Side-chain swaps in a minibinder against a Geomicrobium helix-turn-helix protein

The target is the helix-turn-helix conjugative transposon-like domain-containing protein from Geomicrobium.

Target sequence: MTMNHPKKIEEIIQQFEPKIRKCLLETTPEERDDLRQVLYLKLTEIIQTFNEDNAPTFEEFKNRFRS

Starting binder sequence: SEKEARRRRKAIAEAGDAALKKSDGTIESLKKIISKTVSEVLSVDVEAGKLGPGRKESLQDLADDLIEFLLKQGKPAGSVLASAESLVEAIANR

Predicted structure:
Amino acid sequence: MTMNHPKKIEEIIQQFEPKIRKCLLETTPEERDDLRQVLYLKLTEIIQTFNEDNAPTFEEFKNRFRS
Amino acid sequence: SEKEARRRRKAIAEAGDAALKKSDGTIESLKKIISKTVSEVLSVDVEAGKLGPGRKESLQDLADDLIEFLLKQGKPAGSVLASAESLVEAIANR
Repeated sequence: MTMNHPKKIEEIIQQFEPKIRKCLLETTPEERDDLRQVLYLKLTEIIQTFNEDNAPTFEEFKNRFRS
Repeated sequence: SEKEARRRRKAIAEAGDAALKKSDGTIESLKKIISKTVSEVLSVDVEAGKLGPGRKESLQDLADDLIEFLLKQGKPAGSVLASAESLVEAIANR
């Protein structure tokens, strides 16, 4: 079994930054801050599901603490 | 109609899942199937007025990068498709 090397969420999301910026430029200025937050949170959620070595989300943190 | 759009998205997702099962399992084949499924869902959202055509292009590009990243991590193709759909859904109507 080959293990992937650990990666920080910030480094992984940075790979998507050019495409995230493209999405933001296609969005009205009034909605850009909200869209940025949604994209970052959703990408973090997706990547966290596949990479357990990264810091958990708030909900995952709660579950680990109680278990 | 909105009911018709939901039916079309469901049919597209089911066709995507079926295509994944018939795939030869190569990353290139899986990415093509998942990318096409996402493109079809985005087209339904554009037709329904939930997504601008320019945003379809940029969201497709972002989804393609995510799809390739997850497939290269060895993640199950069905889970990658679900994740890509989740990304698109989070942005619809924004």

All structures and binding effects described here come from computational prediction, not laboratory measurement.

1. Problem: Where does the Glu57Gln, Leu62Phe mutant land relative to the baseline, at this point the starting binder? Solution: On par in predicted binding, so neither swap is kept. Binder Phe62 lies against target Phe16, Lys19, Ile20 and Cys23 just as leucine does, suggesting room for either hydrophobic side chain. Binder positions 57 and 61 lose their salt bridges to target Lys22 at no evident net cost.

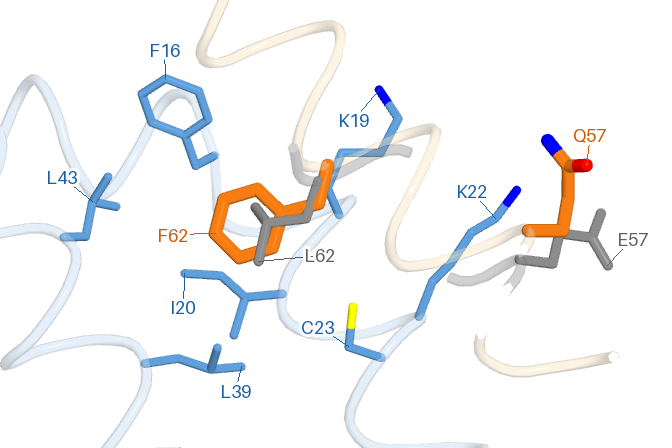
Leu62Phe and Glu57Gln near target Phe16, Lys19, Ile20, Lys22 and Cys23, with old side chains gray, new ones orange and target residues blue. Here and below, any dashes link polar atoms that lie close in one sampled model; the text counts only contacts that most of the models share.

2. Problem: Does the Ser58Tyr, Ser86Pro mutant gain or lose affinity compared with the baseline? Solution: Neither; predicted affinity is conserved, and the baseline stands. Binder Tyr58 keeps serine's contacts with target Lys22 and Cys23 and adds Leu25, while the binder's first helix also gains contacts. Pro86 gives up a hydrogen bond to target Lys42, and binder Asp61 loses its salt bridge, so gains and losses may cancel.

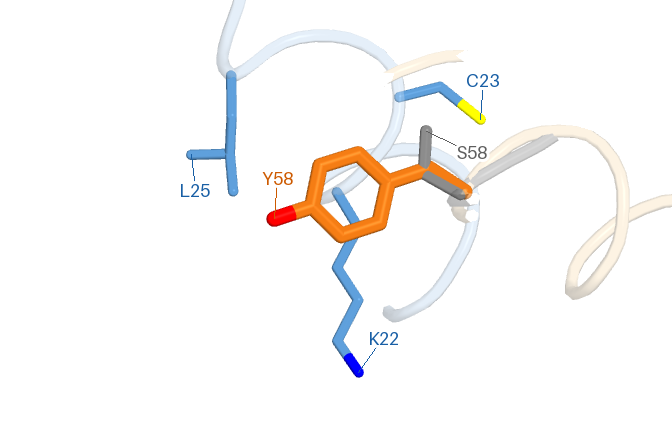
Ser58Tyr beside target Lys22, Cys23 and Leu25, with the old binder overlaid on the new pose.

3. Problem: Say whether Lys10Leu with Arg55Leu hurts or helps binding. Solution: It helps greatly in the prediction, and this mutant becomes the baseline. In the binder's third helix, position 55 trades a hydrogen bond to target Thr27 for packing against Cys23 and Glu26. In the first helix, Leu10 grazes target Lys62, where lysine has no lasting contact. Nonpolar side chains may suit these sites better than positive ones, but neither swap can be credited alone.

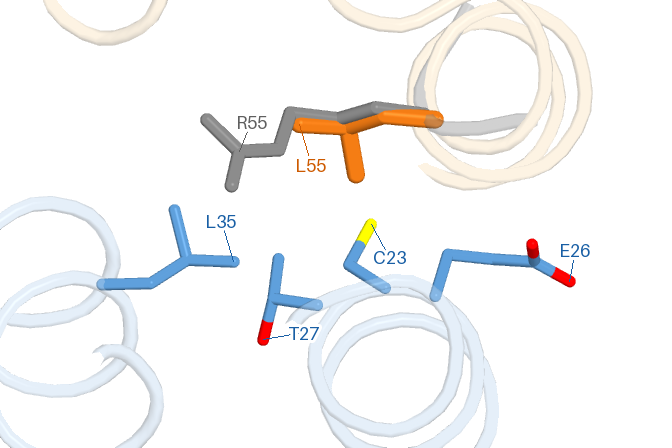
Arg55Leu near target Cys23, Glu26 and Thr27, with the old binder overlaid on the new pose.

4. Problem: Classify the Arg6Ile mutant as affinity-enhancing, affinity-reducing or neutral. Solution: Affinity-reducing, as modelled, so arginine stays. Binder Arg6 brushes target Phe65, whereas isoleucine finds no steady partner. Contacts with target Leu43, Phe50 and Phe58 also thin out elsewhere, though the small local change does not explain why.

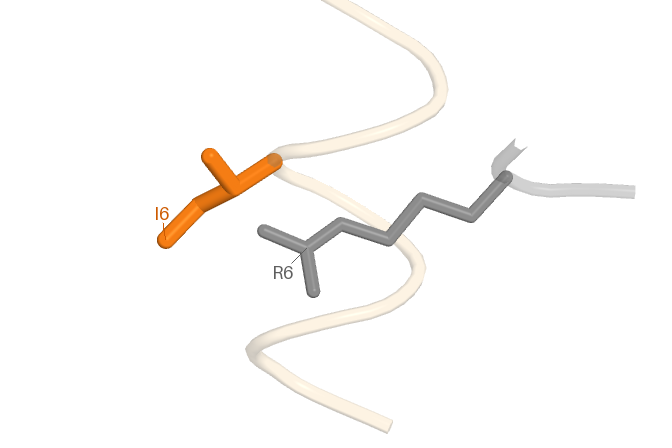
Arg6Ile, with the old binder overlaid on the new pose and no target residue near enough to draw.

5. Problem: Where does the Phe69Tyr, Arg94His mutant land relative to the baseline? Solution: Level with it in the prediction, and it is not adopted. Either ring at binder position 69 meets target Ile12, Gln15 and Phe16. At the binder's tail, His94 loses arginine's salt bridge to target Glu31 but keeps Leu35 and adds Val38, perhaps an even trade.

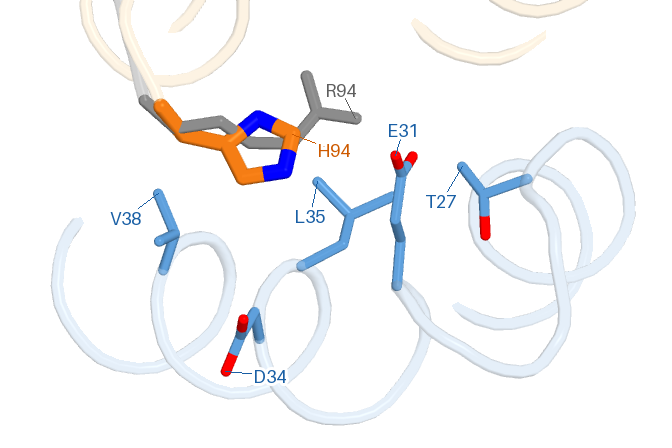
Arg94His beside target Glu31, Asp34, Leu35 and Val38.

6. Problem: Explain whether the Ala13Ile, Leu55Val mutant gains or loses affinity. Solution: It loses predicted affinity and is dropped. Binder Ile13 extends beyond alanine's partner, target Phe58, to Phe61 and Phe65, while Val55 still touches target Cys23 and Glu26. Packing on target Lys19 and Phe50 lessens elsewhere. Both new residues are beta-branched and generally less comfortable in helices, which might contribute, but the contacts do not settle the cause.

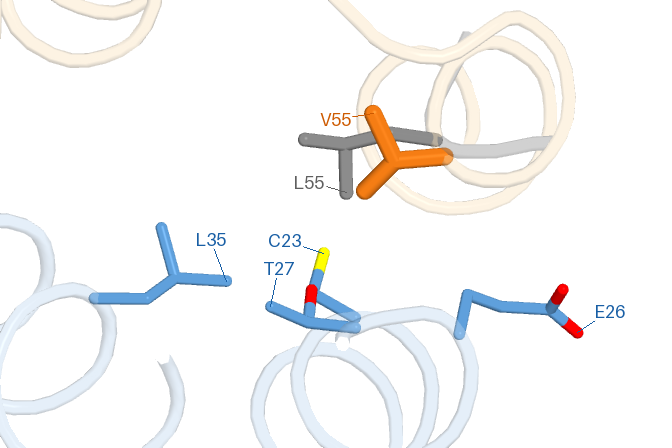
Leu55Val near target Cys23, Glu26, Thr27 and Leu35.

7. Problem: Say whether Ser79Val with Ser86Leu hurts or helps binding. Solution: It hurts modelled binding, so both serines remain in the binder's fourth helix. Val79 still meets target Phe50 but lacks the hydroxyl that bonds to the backbone of target Pro56. Position 86 goes from skimming target Lys42 and Phe61 to resting on Phe61 and Phe65. The missing hydrogen bond is a plausible cost, though it is not tested separately.

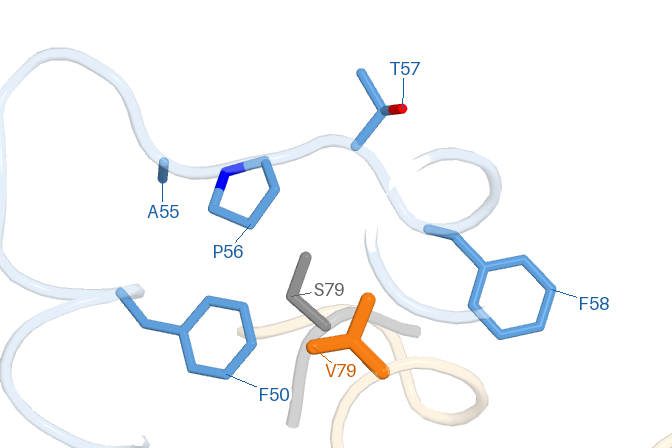
Ser79Val beside target Phe50, Ala55 and Pro56.

8. Problem: Is the Ala82Trp, Ser83Tyr mutant affinity-enhancing, affinity-reducing or neutral? Solution: Affinity-reducing by prediction, and the baseline holds. Binder Trp82 keeps target Phe61 and adds Pro56 and Arg64. Tyr83 keeps target Ile46 and Phe50 and adds Thr49, Ala55 and Pro56. However, binder Ala13 and Leu81 both leave target Phe58, suggesting that the large rings disturb the neighboring fit.

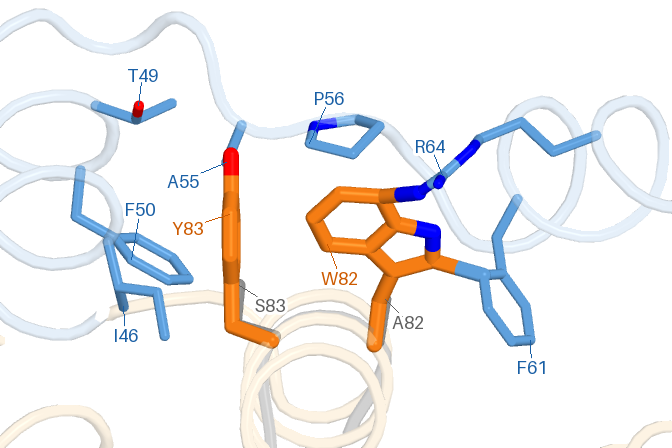
Ala82Trp and Ser83Tyr among target Ile46, Phe50, Pro56, Phe61 and Arg64.

9. Problem: Where does the Leu62Pro, Leu87Ile mutant land relative to the baseline? Solution: Below it in computed binding, so it is set aside. Binder Leu62 nestles among target Phe16, Lys19, Ile20, Cys23 and Leu43, but proline retains only Lys19. Ile87 keeps target Lys42 and Leu43 and adds Ile46. Proline is the likelier cause, since it removes hydrophobic packing and tends to disrupt helices.

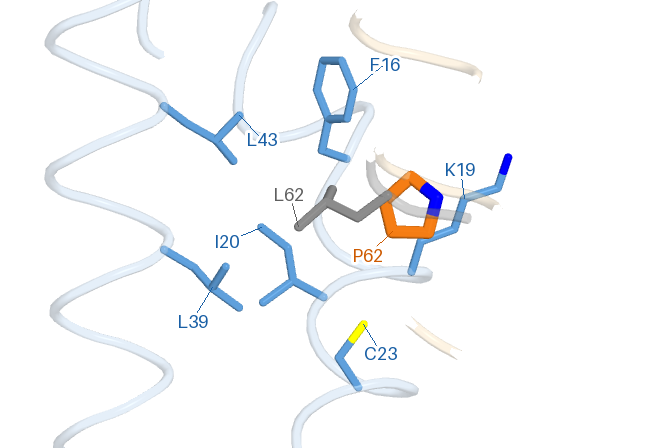
Leu62Pro facing target Phe16, Lys19, Ile20, Cys23 and Leu43.

10. Problem: Does the Asp17Phe, Phe69Tyr mutant gain or lose affinity? Solution: Neither; expected affinity is about the same, and the baseline is unchanged. Binder Phe17 touches target Phe58 as aspartate does, and removing the negative charge near target Glu59 brings no apparent benefit. Tyr69 preserves the contacts with target Ile12, Gln15 and Phe16.

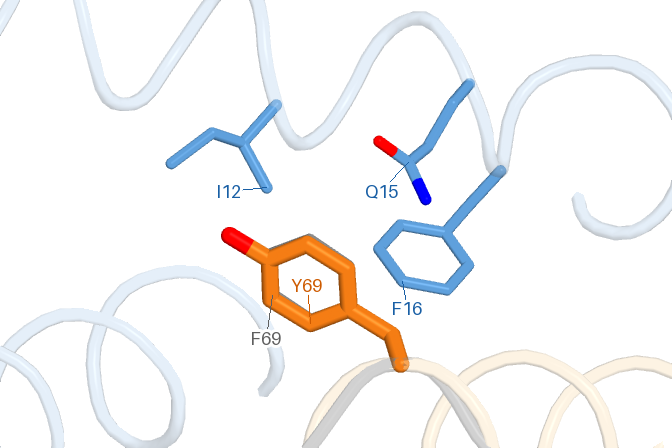
Phe69Tyr against target Ile12, Gln15 and Phe16.

11. Problem: Say whether Arg6Ser with Ser86Tyr hurts or helps binding. Solution: It is predicted to hurt, and neither swap is kept. Binder Tyr86 replaces serine's glancing contacts with hydrogen bonds to target Lys42 and Glu45 and packing that takes in Ile46 and Phe65. Ser6 loses arginine's light touch on target Phe65. The same distant contacts vanish as with Arg6Ile, hinting that losing arginine matters.

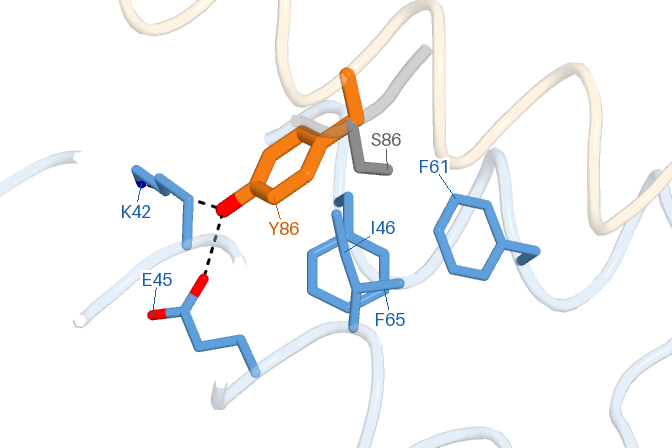
Ser86Tyr among target Lys42, Glu45, Ile46 and Phe65.

12. Problem: Classify the Arg9Ile mutant as affinity-enhancing, affinity-reducing or neutral. Solution: Affinity-enhancing in the model, making it the new baseline. Arg9, in the binder's first helix, has no stable partner, whereas isoleucine settles against target Phe65. This lone swap earns the credit, probably by covering an aromatic ring with nonpolar surface.

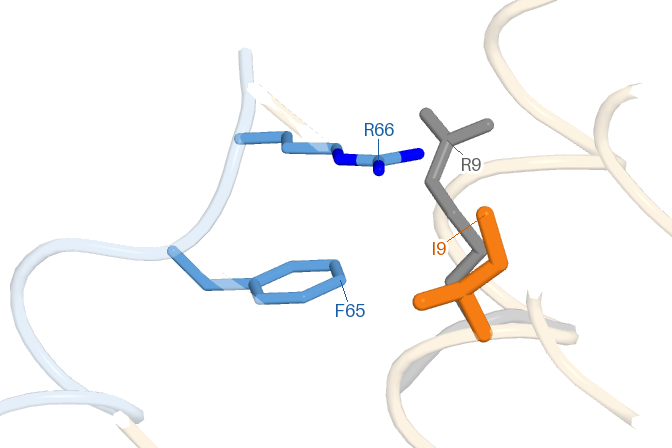
Arg9Ile beside target Phe65 and Arg66.

13. Problem: Where does the Ser58Tyr, Ser79Trp mutant land relative to the baseline? Solution: Far below it in predicted binding, and it is discarded. Binder Tyr58 adds target Glu26 to serine's partners. Trp79 spreads from target Phe50 across Pro56, Thr57, Phe58 and Phe61 but forfeits the hydrogen bond to the Pro56 backbone. Binder Ile9 and Leu10 also come off target Phe65. Since Ser58Tyr appears in an earlier neutral mutant, suspicion falls on tryptophan, whose bulk may dislodge that end of the target.

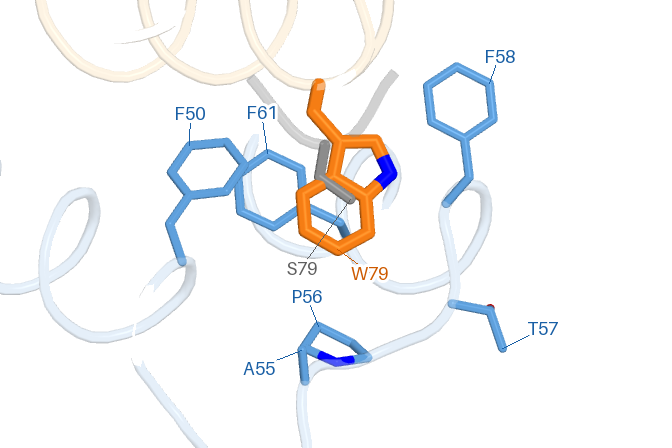
Ser79Trp near target Phe50, Pro56, Thr57, Phe58 and Phe61.

14. Problem: Explain whether the Glu85Leu, Ile91Val mutant gains or loses affinity. Solution: It gains computed affinity, and both swaps enter the baseline. Binder position 85 contacts target Phe61 either way, but leucine plausibly suits the ring better than charged glutamate. Val91 keeps target Leu35 while releasing Val38 and Leu39, and binder Arg6 gains a hydrogen bond to the backbone of target Phe65. Each swap's share is unknown.

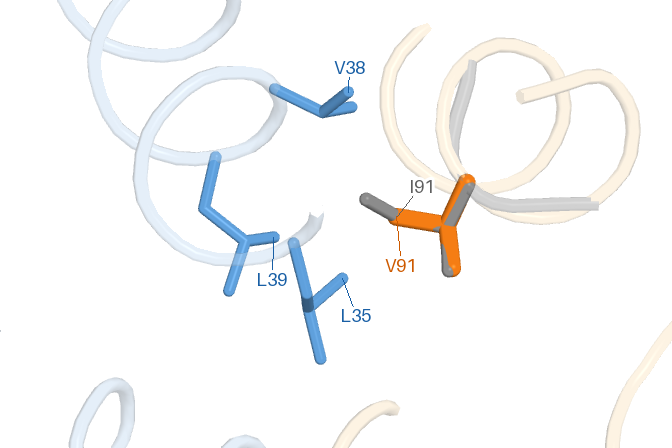
Ile91Val beside target Leu35, Val38 and Leu39.

15. Problem: Say whether Leu55Ile hurts or helps binding. Solution: Neither, by prediction, so leucine stays. Binder Ile55 holds on to target Cys23 but loses Glu26 and Leu35. Nonpolar contact with Cys23 may be enough, and beta-branching alone seems tolerated here.

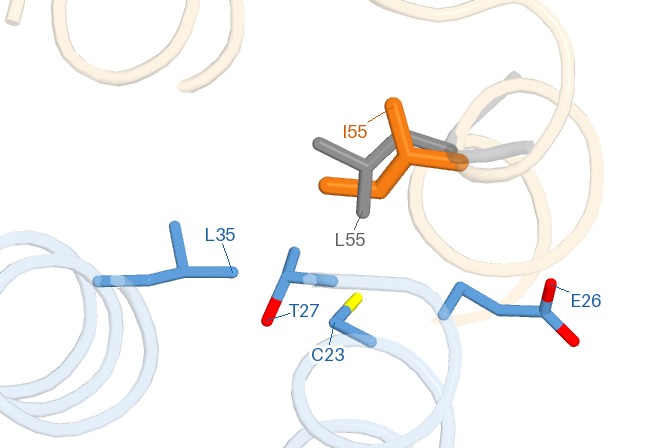
Leu55Ile near target Cys23, Glu26 and Leu35.

16. Problem: Classify the Gly54Lys, Phe69Tyr mutant as affinity-enhancing, affinity-reducing or neutral. Solution: Neutral as modelled, and it is not carried forward. In a binder loop, Lys54 leans on target Glu26, which glycine only skims, but forms no salt bridge, and binder Leu55 loses that same partner. Tyr69 keeps target Ile12 and Phe16 and adds Gln15.

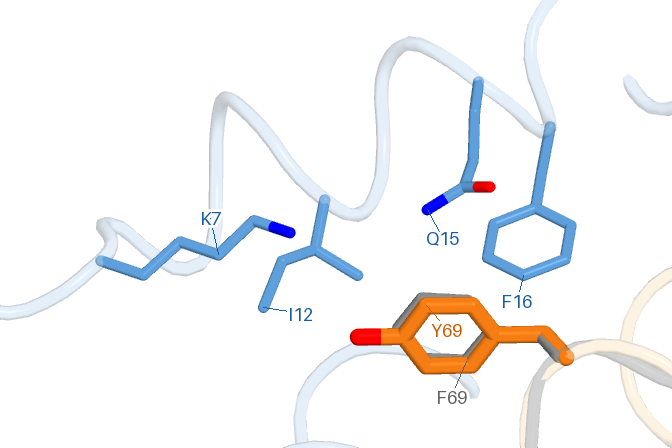
Phe69Tyr near target Lys7, Ile12, Gln15 and Phe16.

The best design overall is mutant 14, which carries Arg9Ile, Lys10Leu, Arg55Leu, Glu85Leu and Ile91Val. It is predicted to bind far better than the starting binder, with a confidently modelled interface.

Final binder sequence: SEKEARRRILAIAEAGDAALKKSDGTIESLKKIISKTVSEVLSVDVEAGKLGPGLKESLQDLADDLIEFLLKQGKPAGSVLASALSLVEAVANR

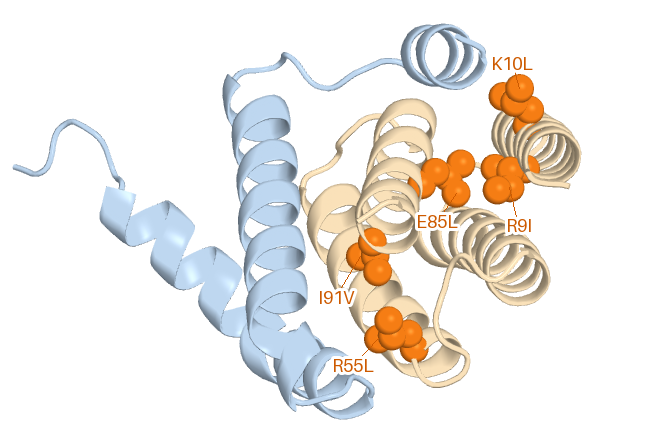
The final complex, with the target pale blue, the binder pale orange and side chains that differ from the start as orange spheres.

Against this target, the predictions favor a hydrophobic center with charged edges. Binder Leu62, Leu66, Phe69 and Leu87 cover the surface around target Phe16 and Leu43, while binder Asp61, Asp65, Glu89 and Arg94 form salt bridges around it. Medium-sized aliphatic side chains are favored at binder positions 9, 10 and 85, facing target Phe65 and Phe61, and leucine or isoleucine at 55, facing target Cys23. Phenylalanine appears tolerated at binder position 62, as does tyrosine at 69.

The predictions also favor keeping binder Arg6, the hydrogen-bonding Ser79, and small residues at 13, 82, 83 and 86. They argue against proline at 62 and bulky rings along the close-fitting face of the fourth helix, even when those rings add contacts. Apart from Arg6, these cautions rest on paired swaps.